# An antibody Fv against a Vibrio antibiotic biosynthesis monooxygenase

Target, antibiotic biosynthesis monooxygenase from Vibrio: MTTLYVTAGLVLSSERPRQEVLAAMRQLTQATLTEPGCVSFEFLAHHADPSRFTLWERWDSEAALDAHYHKAHTRAYLSQGWTRIESLHKHYSLTSPEA

Starting Fv, heavy (H:) and light (L:) chains, each numbered sequentially: VH: EVKLLESGGGLVKPGGSLKLSCTASGITIGYIEISWVRQIPEKRLEWVASILRSGKTHYPDSVAGRFTISRDNVRNILYLQMSSLRSEDTALYYCARLQVNDYWGQGTLVTVSS VL: DIVMTQAAFSNPVTLGTSASISCRSTKSLTISPAFALLYWYLQKPGQSPQLLIYQLFFLASGVPNRFSSSGSGTDFTLRISRVEAEDVGVYYCAQDNFFLFTFGGGTKLEIK

Every structure and binding effect described here is a computed prediction, not a measurement.

## CDR-L2, CDR-H3 and their neighbors

If the first mutant takes leucine in place of L:Gln55, binding is likely to be comparable to that of the starting design. This CDR-L2 glutamine only grazes Leu78, in a target helix (target residues carry no prefix). Leucine makes a firmer hydrophobic contact, but H:Ile27 leaves Glu15 and L:Phe101 leaves Arg84, which may offset it. The starting design remains the running best.

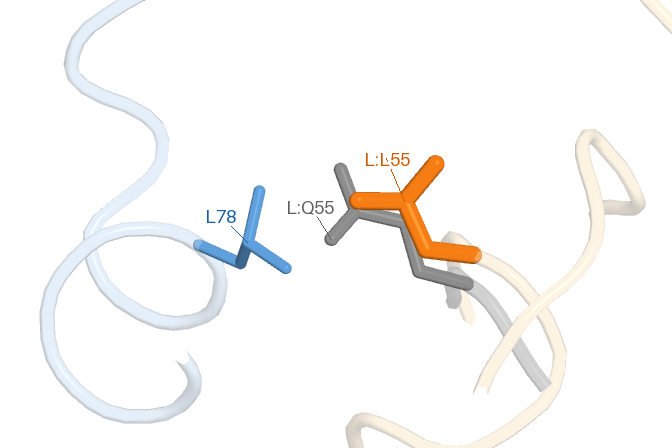
Leucine in place of L:Gln55 near Leu78, with the old side chain gray, the new one orange and the target blue. Each close-up shows one of several predicted models, with close polar atoms joined by dashes; the text follows the consensus of the predictions, so the two can differ.

Our model estimates that glutamate in place of H:Val100, in CDR-H3, makes little difference to binding. Valine lies loosely beside Ser79 and Gly81, and glutamate adds only a brush with Gln80, finding no charged partner. H:Arg97 loses its bonds to Ser13 and Glu15 without evident cost. The change is dropped.

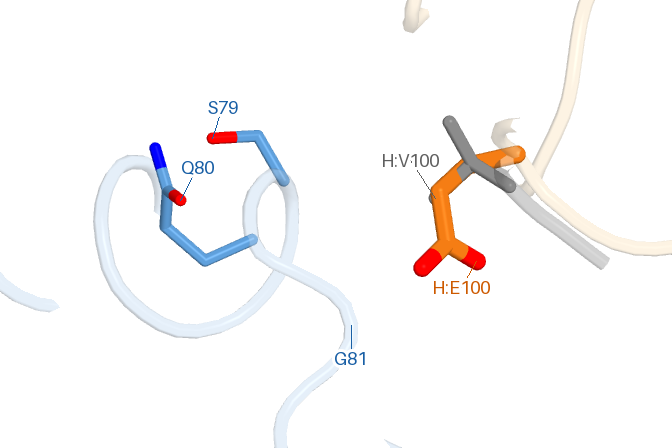
Glutamate in place of H:Val100, with Ser79, Gln80 and Gly81.

Putting threonine in place of L:Phe58 should make predicted binding weaker. This CDR-L2 ring lies along a target helix, against Arg75, Leu78 and Ser79. Threonine, short and polar, holds no lasting contact, and CDR-L1 also loosens around Tyr69 and Leu78. The likely cost is the loss of a broad nonpolar surface, and phenylalanine stays.

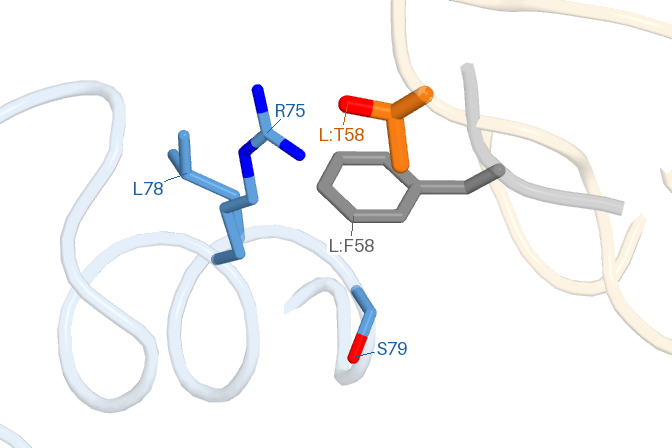
Threonine in place of L:Phe58, with Arg75, Leu78 and Ser79.

With leucine in place of L:Asp96, in CDR-L3, binding is likely to be poorer. Aspartate forms a salt bridge with Arg84 on a target strand. Leucine has a similar shape and still rests against the arginine, but cannot balance its charge. New contacts nearby, including a backbone hydrogen bond from L:Phe98 to Arg84, apparently do not compensate, and the aspartate is kept.

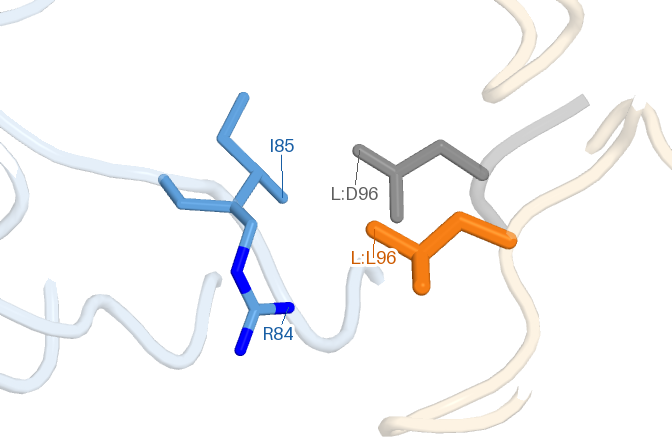
Leucine in place of L:Asp96, with Arg84 and Ile85.

Our model estimates that glycine in place of L:Pro33, together with tryptophan in place of L:Phe58, greatly diminishes binding. In the running best, the CDR-L1 proline meets Asp66 and the phenylalanine covers the helix around Leu78. The mutant cannot be placed reliably on the target, so its contacts are unknown. Glycine may slacken the loop, or tryptophan may be too bulky, but the effects cannot be separated. Neither change is retained.

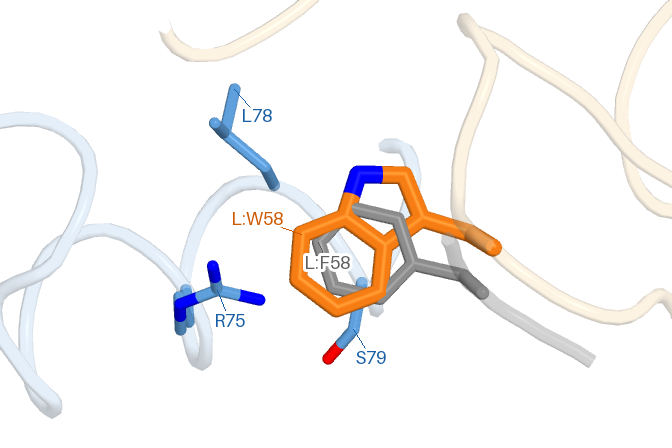
Tryptophan in place of L:Phe58, with Arg75, Leu78 and Ser79.

## The strand at Arg52 and the helix at Leu78

Introducing leucine in place of H:Lys56 should leave predicted binding about the same. This CDR-H2 lysine forms a salt bridge with Glu86 but also sits near the like charge of Arg52. Leucine, which merely skims Arg52, removes attraction and repulsion together, and the two may roughly cancel. The running best stands.

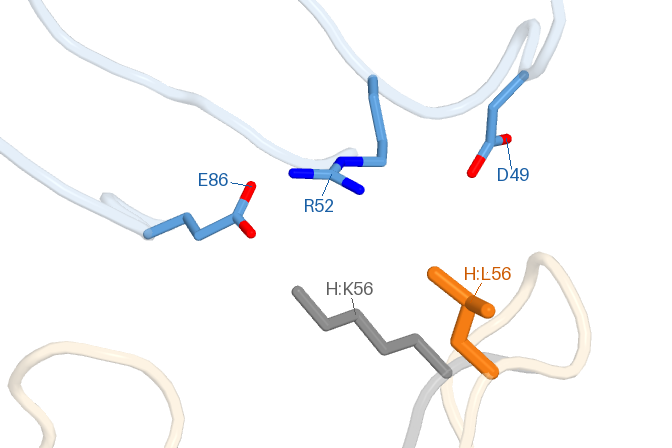
Leucine in place of H:Lys56, with Asp49, Arg52 and Glu86.

If valine is used in place of L:Phe58, binding is likely to be poorer. Valine keeps the contact with Ser79 but gives up Arg75 and Leu78. Although the framework residue L:Tyr54 picks up Leu78, the result suggests that a small hydrophobic group cannot stand in for the ring. Valine is set aside.

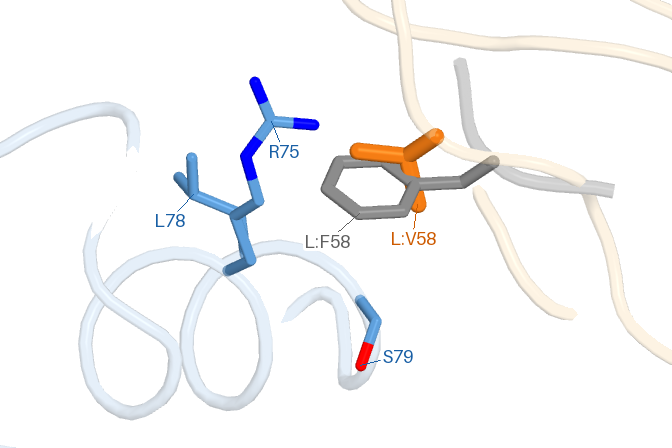
Valine in place of L:Phe58, with Arg75, Leu78 and Ser79.

Our model estimates that glutamate in place of H:Leu52, in CDR-H2, boosts binding. Leucine has only a marginal contact with Val11, whereas glutamate forms a salt bridge with the target's Arg52. The new carboxylate also lies near Glu86, and L:Phe98 slips from Ile85, but pairing the arginine appears to outweigh both drawbacks. This mutant becomes the running best.

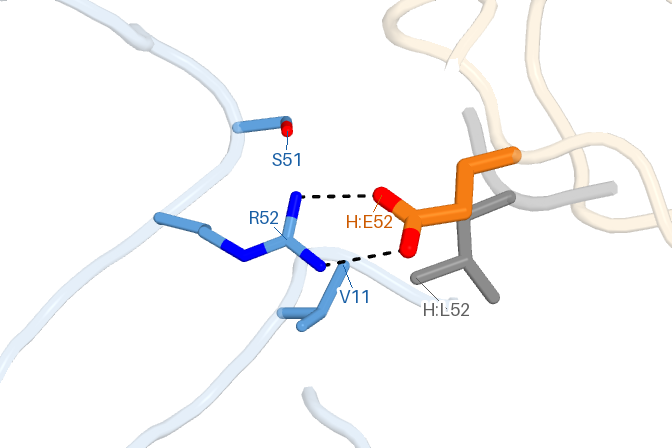
Glutamate in place of H:Leu52, with the target's Val11, Ser51 and Arg52.

## The Glu15 loop and the adjoining strands

Combining glycine in place of H:Tyr103 with phenylalanine in place of L:Leu37 should make predicted binding weaker. The CDR-H3 tyrosine lies against Glu15 and hydrogen-bonds to it, while glycine offers no steady contact. In CDR-L1, phenylalanine presses on Ile85, which leucine hardly reaches. A looser hold on the target loop is a plausible cause, since H:Ile32 and H:Arg97 also lose contacts there, but neither change is tested alone. Both are discarded.

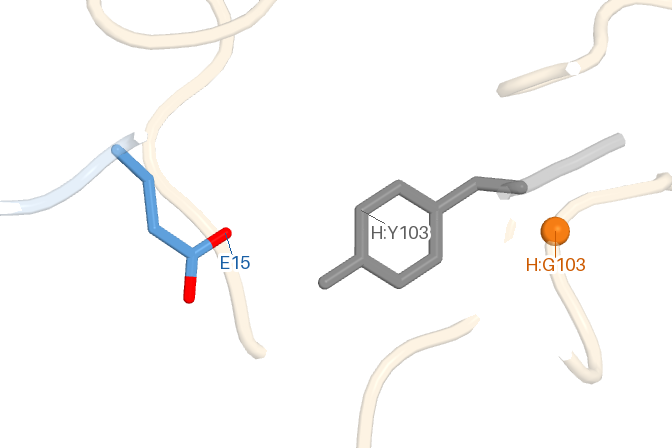
Glycine in place of H:Tyr103, with Glu15.

If the binder takes glutamine in place of H:Ser54 and tyrosine in place of L:Phe99, binding is likely to be poorer. In CDR-H2, glutamine stays as loosely associated with Asp49 and Ser51 as serine is. In CDR-L3, phenylalanine spans Val11, Arg84 and Glu86, but tyrosine keeps only Glu86. Its hydroxyl may fit badly against these strands, though the glutamine could share responsibility. The pair is not carried forward.

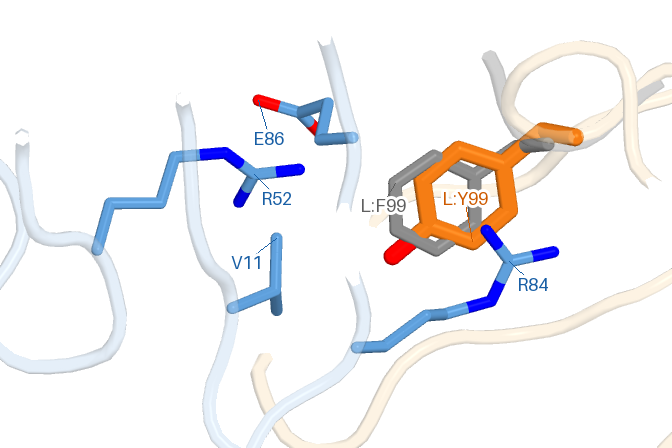
Tyrosine in place of L:Phe99, with Val11, Arg52, Arg84 and Glu86.

Our model estimates that lysine in place of H:Tyr31, in CDR-H1, leaves binding much as it is. Both side chains just skirt Ser14 and Glu15, and the lysine forms no salt bridge despite the nearby acid. H:Tyr103 lets go of Glu15 while H:Arg53 gains a hydrogen bond to the Ser14 backbone, suggesting that contacts on this loop can be traded. Tyrosine stays.

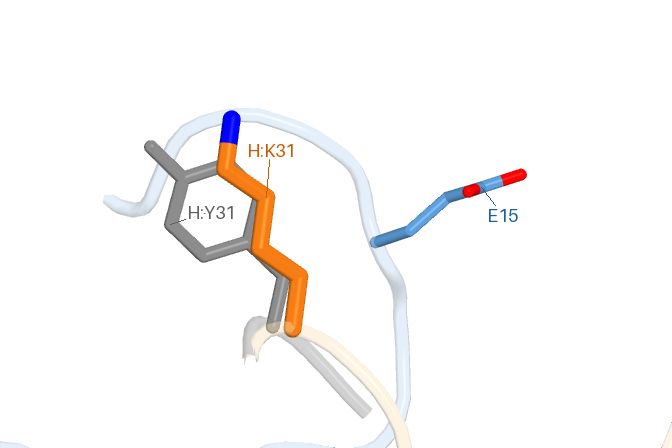
Lysine in place of H:Tyr31, with Glu15.

## CDR-H2 and the light chain's helical contacts

Placing alanine in place of L:Ser32, in CDR-L1, should make predicted binding no different. Both small residues rest against Tyr69 on a target helix, so the hydroxyl seems to add little in this setting. Neighboring L:Ala34 loses its own contact with Tyr69. The running best keeps its serine.

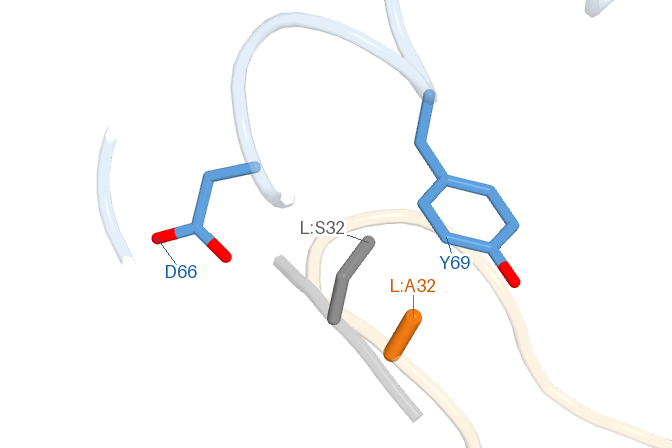
Alanine in place of L:Ser32, with Asp66 and Tyr69.

With tryptophan in place of H:Arg53 and lysine in place of L:Tyr54, binding is likely to be comparable. In the running best, the CDR-H2 arginine only brushes Leu12 and the loop beyond it; tryptophan settles instead against Pro50 and Ser51. Lysine preserves the framework tyrosine's hydrogen bond to the Ser79 backbone but not its packing. A gain at one site could mask a loss at the other, and neither change is adopted.

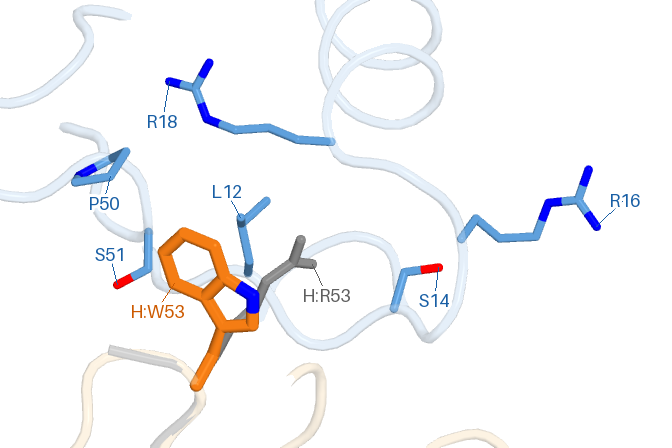
Tryptophan in place of H:Arg53, with Leu12, Ser14, Arg16, Arg18, Pro50 and Ser51.

Our model estimates that asparagine in place of H:Ser54 has little effect on binding. Its amide donates a hydrogen bond to Asp49, which serine scarcely contacts, and L:Phe98 returns to Ile85. Such a bond may do little more than replace one with water. The running best is unchanged.

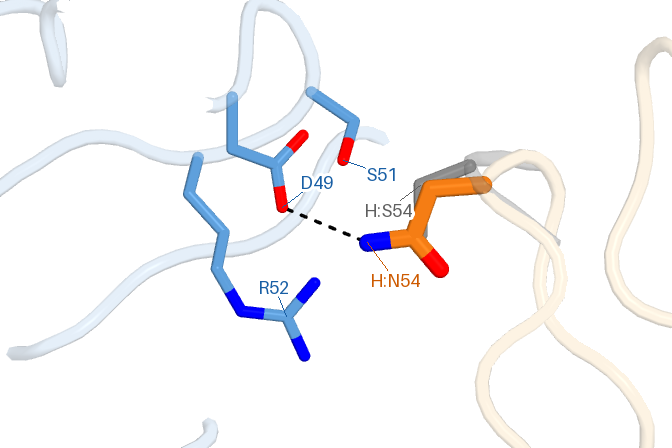
Asparagine in place of H:Ser54, with Asp49, Ser51 and Arg52.

Using isoleucine in place of L:Phe58 should make predicted binding weaker. Isoleucine retains Leu78 and Ser79 but misses Arg75, as threonine and valine do. An aromatic face can lie along an arginine side chain, so the ring's reach and flatness probably matter beyond hydrophobicity alone. Phenylalanine again stays.

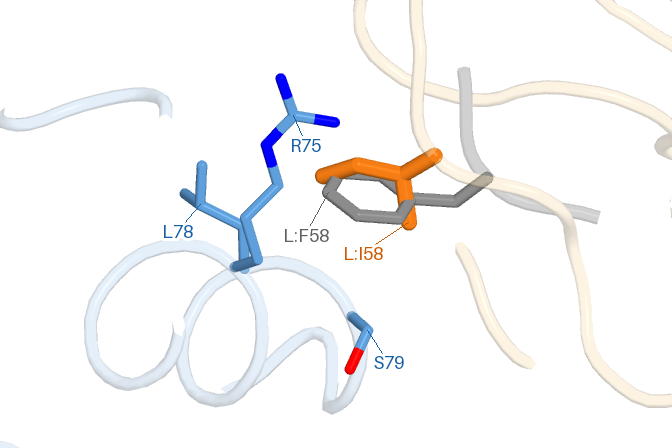
Isoleucine in place of L:Phe58, with Arg75, Leu78 and Ser79.

## Around Tyr69 and His70

If serine is put in place of L:Ala34, in CDR-L1, binding is likely to be better. Alanine simply rests against Tyr69 and His70. Serine hydrogen-bonds to Asp66 and His70, its backbone also bonds to Asp66, and L:Ser32 joins in on the same aspartate. Contacts with the distant Glu15 loop are reshuffled, but the likeliest explanation is a small hydroxyl satisfying polar groups on the helix. This mutant, which retains H:Glu52, becomes the running best.

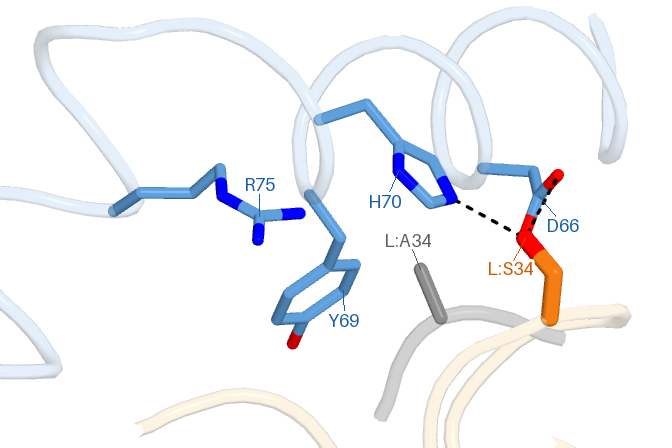
Serine in place of L:Ala34, with Asp66, Tyr69, His70 and Arg75.

Our model estimates that isoleucine in place of L:Phe57, in CDR-L2, diminishes binding. In the running best, this ring lies against His70 and Arg75, whereas isoleucine keeps only a faint contact with Arg75. The flat imidazole and guanidinium groups probably suit an aromatic partner better than a branched one, although the H:Lys56 salt bridge to Glu86 also disappears. The change is dropped.

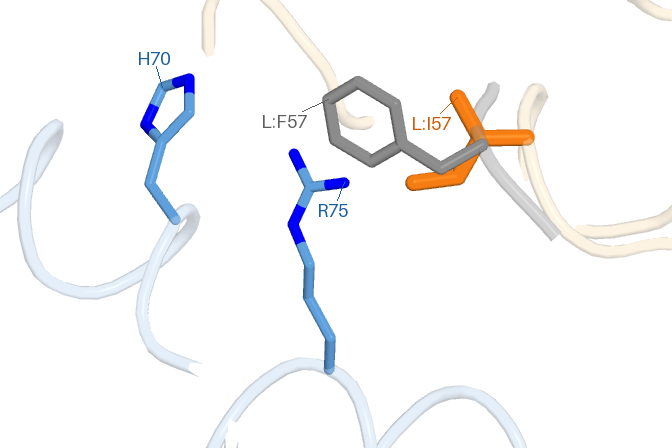
Isoleucine in place of L:Phe57, with His70 and Arg75.

Adding lysine in place of H:Asn101 and tyrosine in place of L:Phe35 should make predicted binding tighter. Neither asparagine nor lysine at this CDR-H3 position holds a stable contact with the target, and the CDR-L1 ring meets Tyr69 and Leu78 with or without its hydroxyl. The contacts do not explain the gain, and neither change can be credited alone. Both are carried forward.

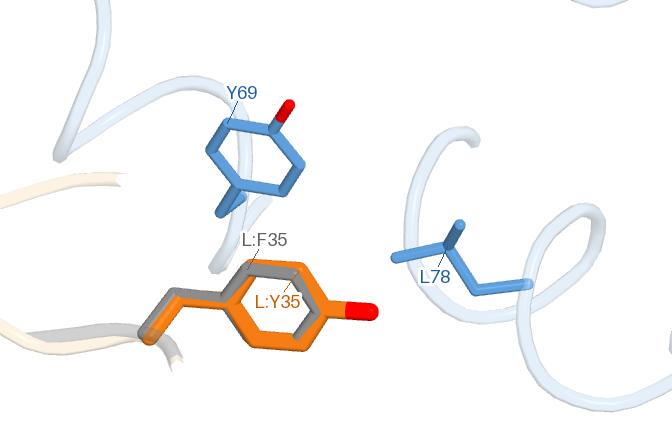
Tyrosine in place of L:Phe35, with Tyr69 and Leu78.

## What the target wants from a binder

The best design overall carries H:Glu52, H:Lys101, L:Ser34 and L:Tyr35. It is predicted to bind far better than the starting design, and its interface is modelled with confidence.

Final Fv: VH: EVKLLESGGGLVKPGGSLKLSCTASGITIGYIEISWVRQIPEKRLEWVASIERSGKTHYPDSVAGRFTISRDNVRNILYLQMSSLRSEDTALYYCARLQVKDYWGQGTLVTVSS VL: DIVMTQAAFSNPVTLGTSASISCRSTKSLTISPSYALLYWYLQKPGQSPQLLIYQLFFLASGVPNRFSSSGSGTDFTLRISRVEAEDVGVYYCAQDNFFLFTFGGGTKLEIK

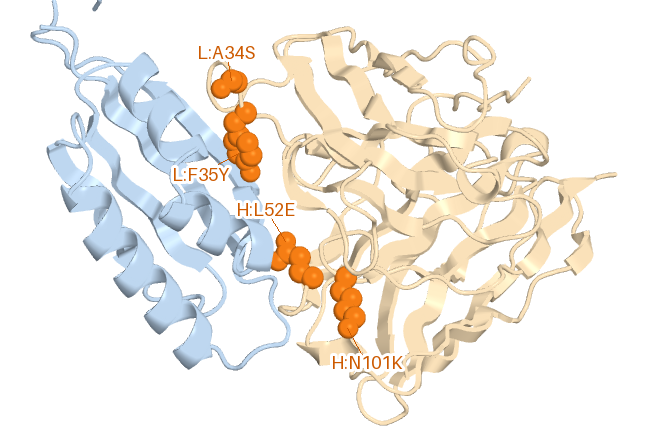
The final complex, with the target pale blue, the binder pale orange and the side chains that differ from the start as orange spheres.

On the target's helices, the predictions favor aromatic rings beside small polar groups. Phenylalanine suits L:57, against His70 and Arg75, and L:58, along Arg75, Leu78 and Ser79, while the ring of L:Tyr35 covers Tyr69 and Leu78. A small hydrogen-bonding side chain at L:34 suits Asp66 and His70.

On the strands, they favor acids facing the arginines: H:Glu52 for Arg52, and L:Asp96 for Arg84, which H:Glu33 also pairs with. L:Phe98 and L:Phe99 cover the strand surface alongside. The Glu15 loop is held by H:Tyr31, H:Ile32, H:Arg53 and H:Arg97, though its individual contacts come and go.

The predictions argue against smaller, nonaromatic residues at L:57 or L:58, and against a hydrophobic replacement for L:Asp96. Glycine at L:33 or H:103 and tyrosine at L:99 deserve caution, although each is seen only alongside another change. An extra contact alone, such as leucine at L:55 or asparagine at H:54 provides, brings no clear predicted gain.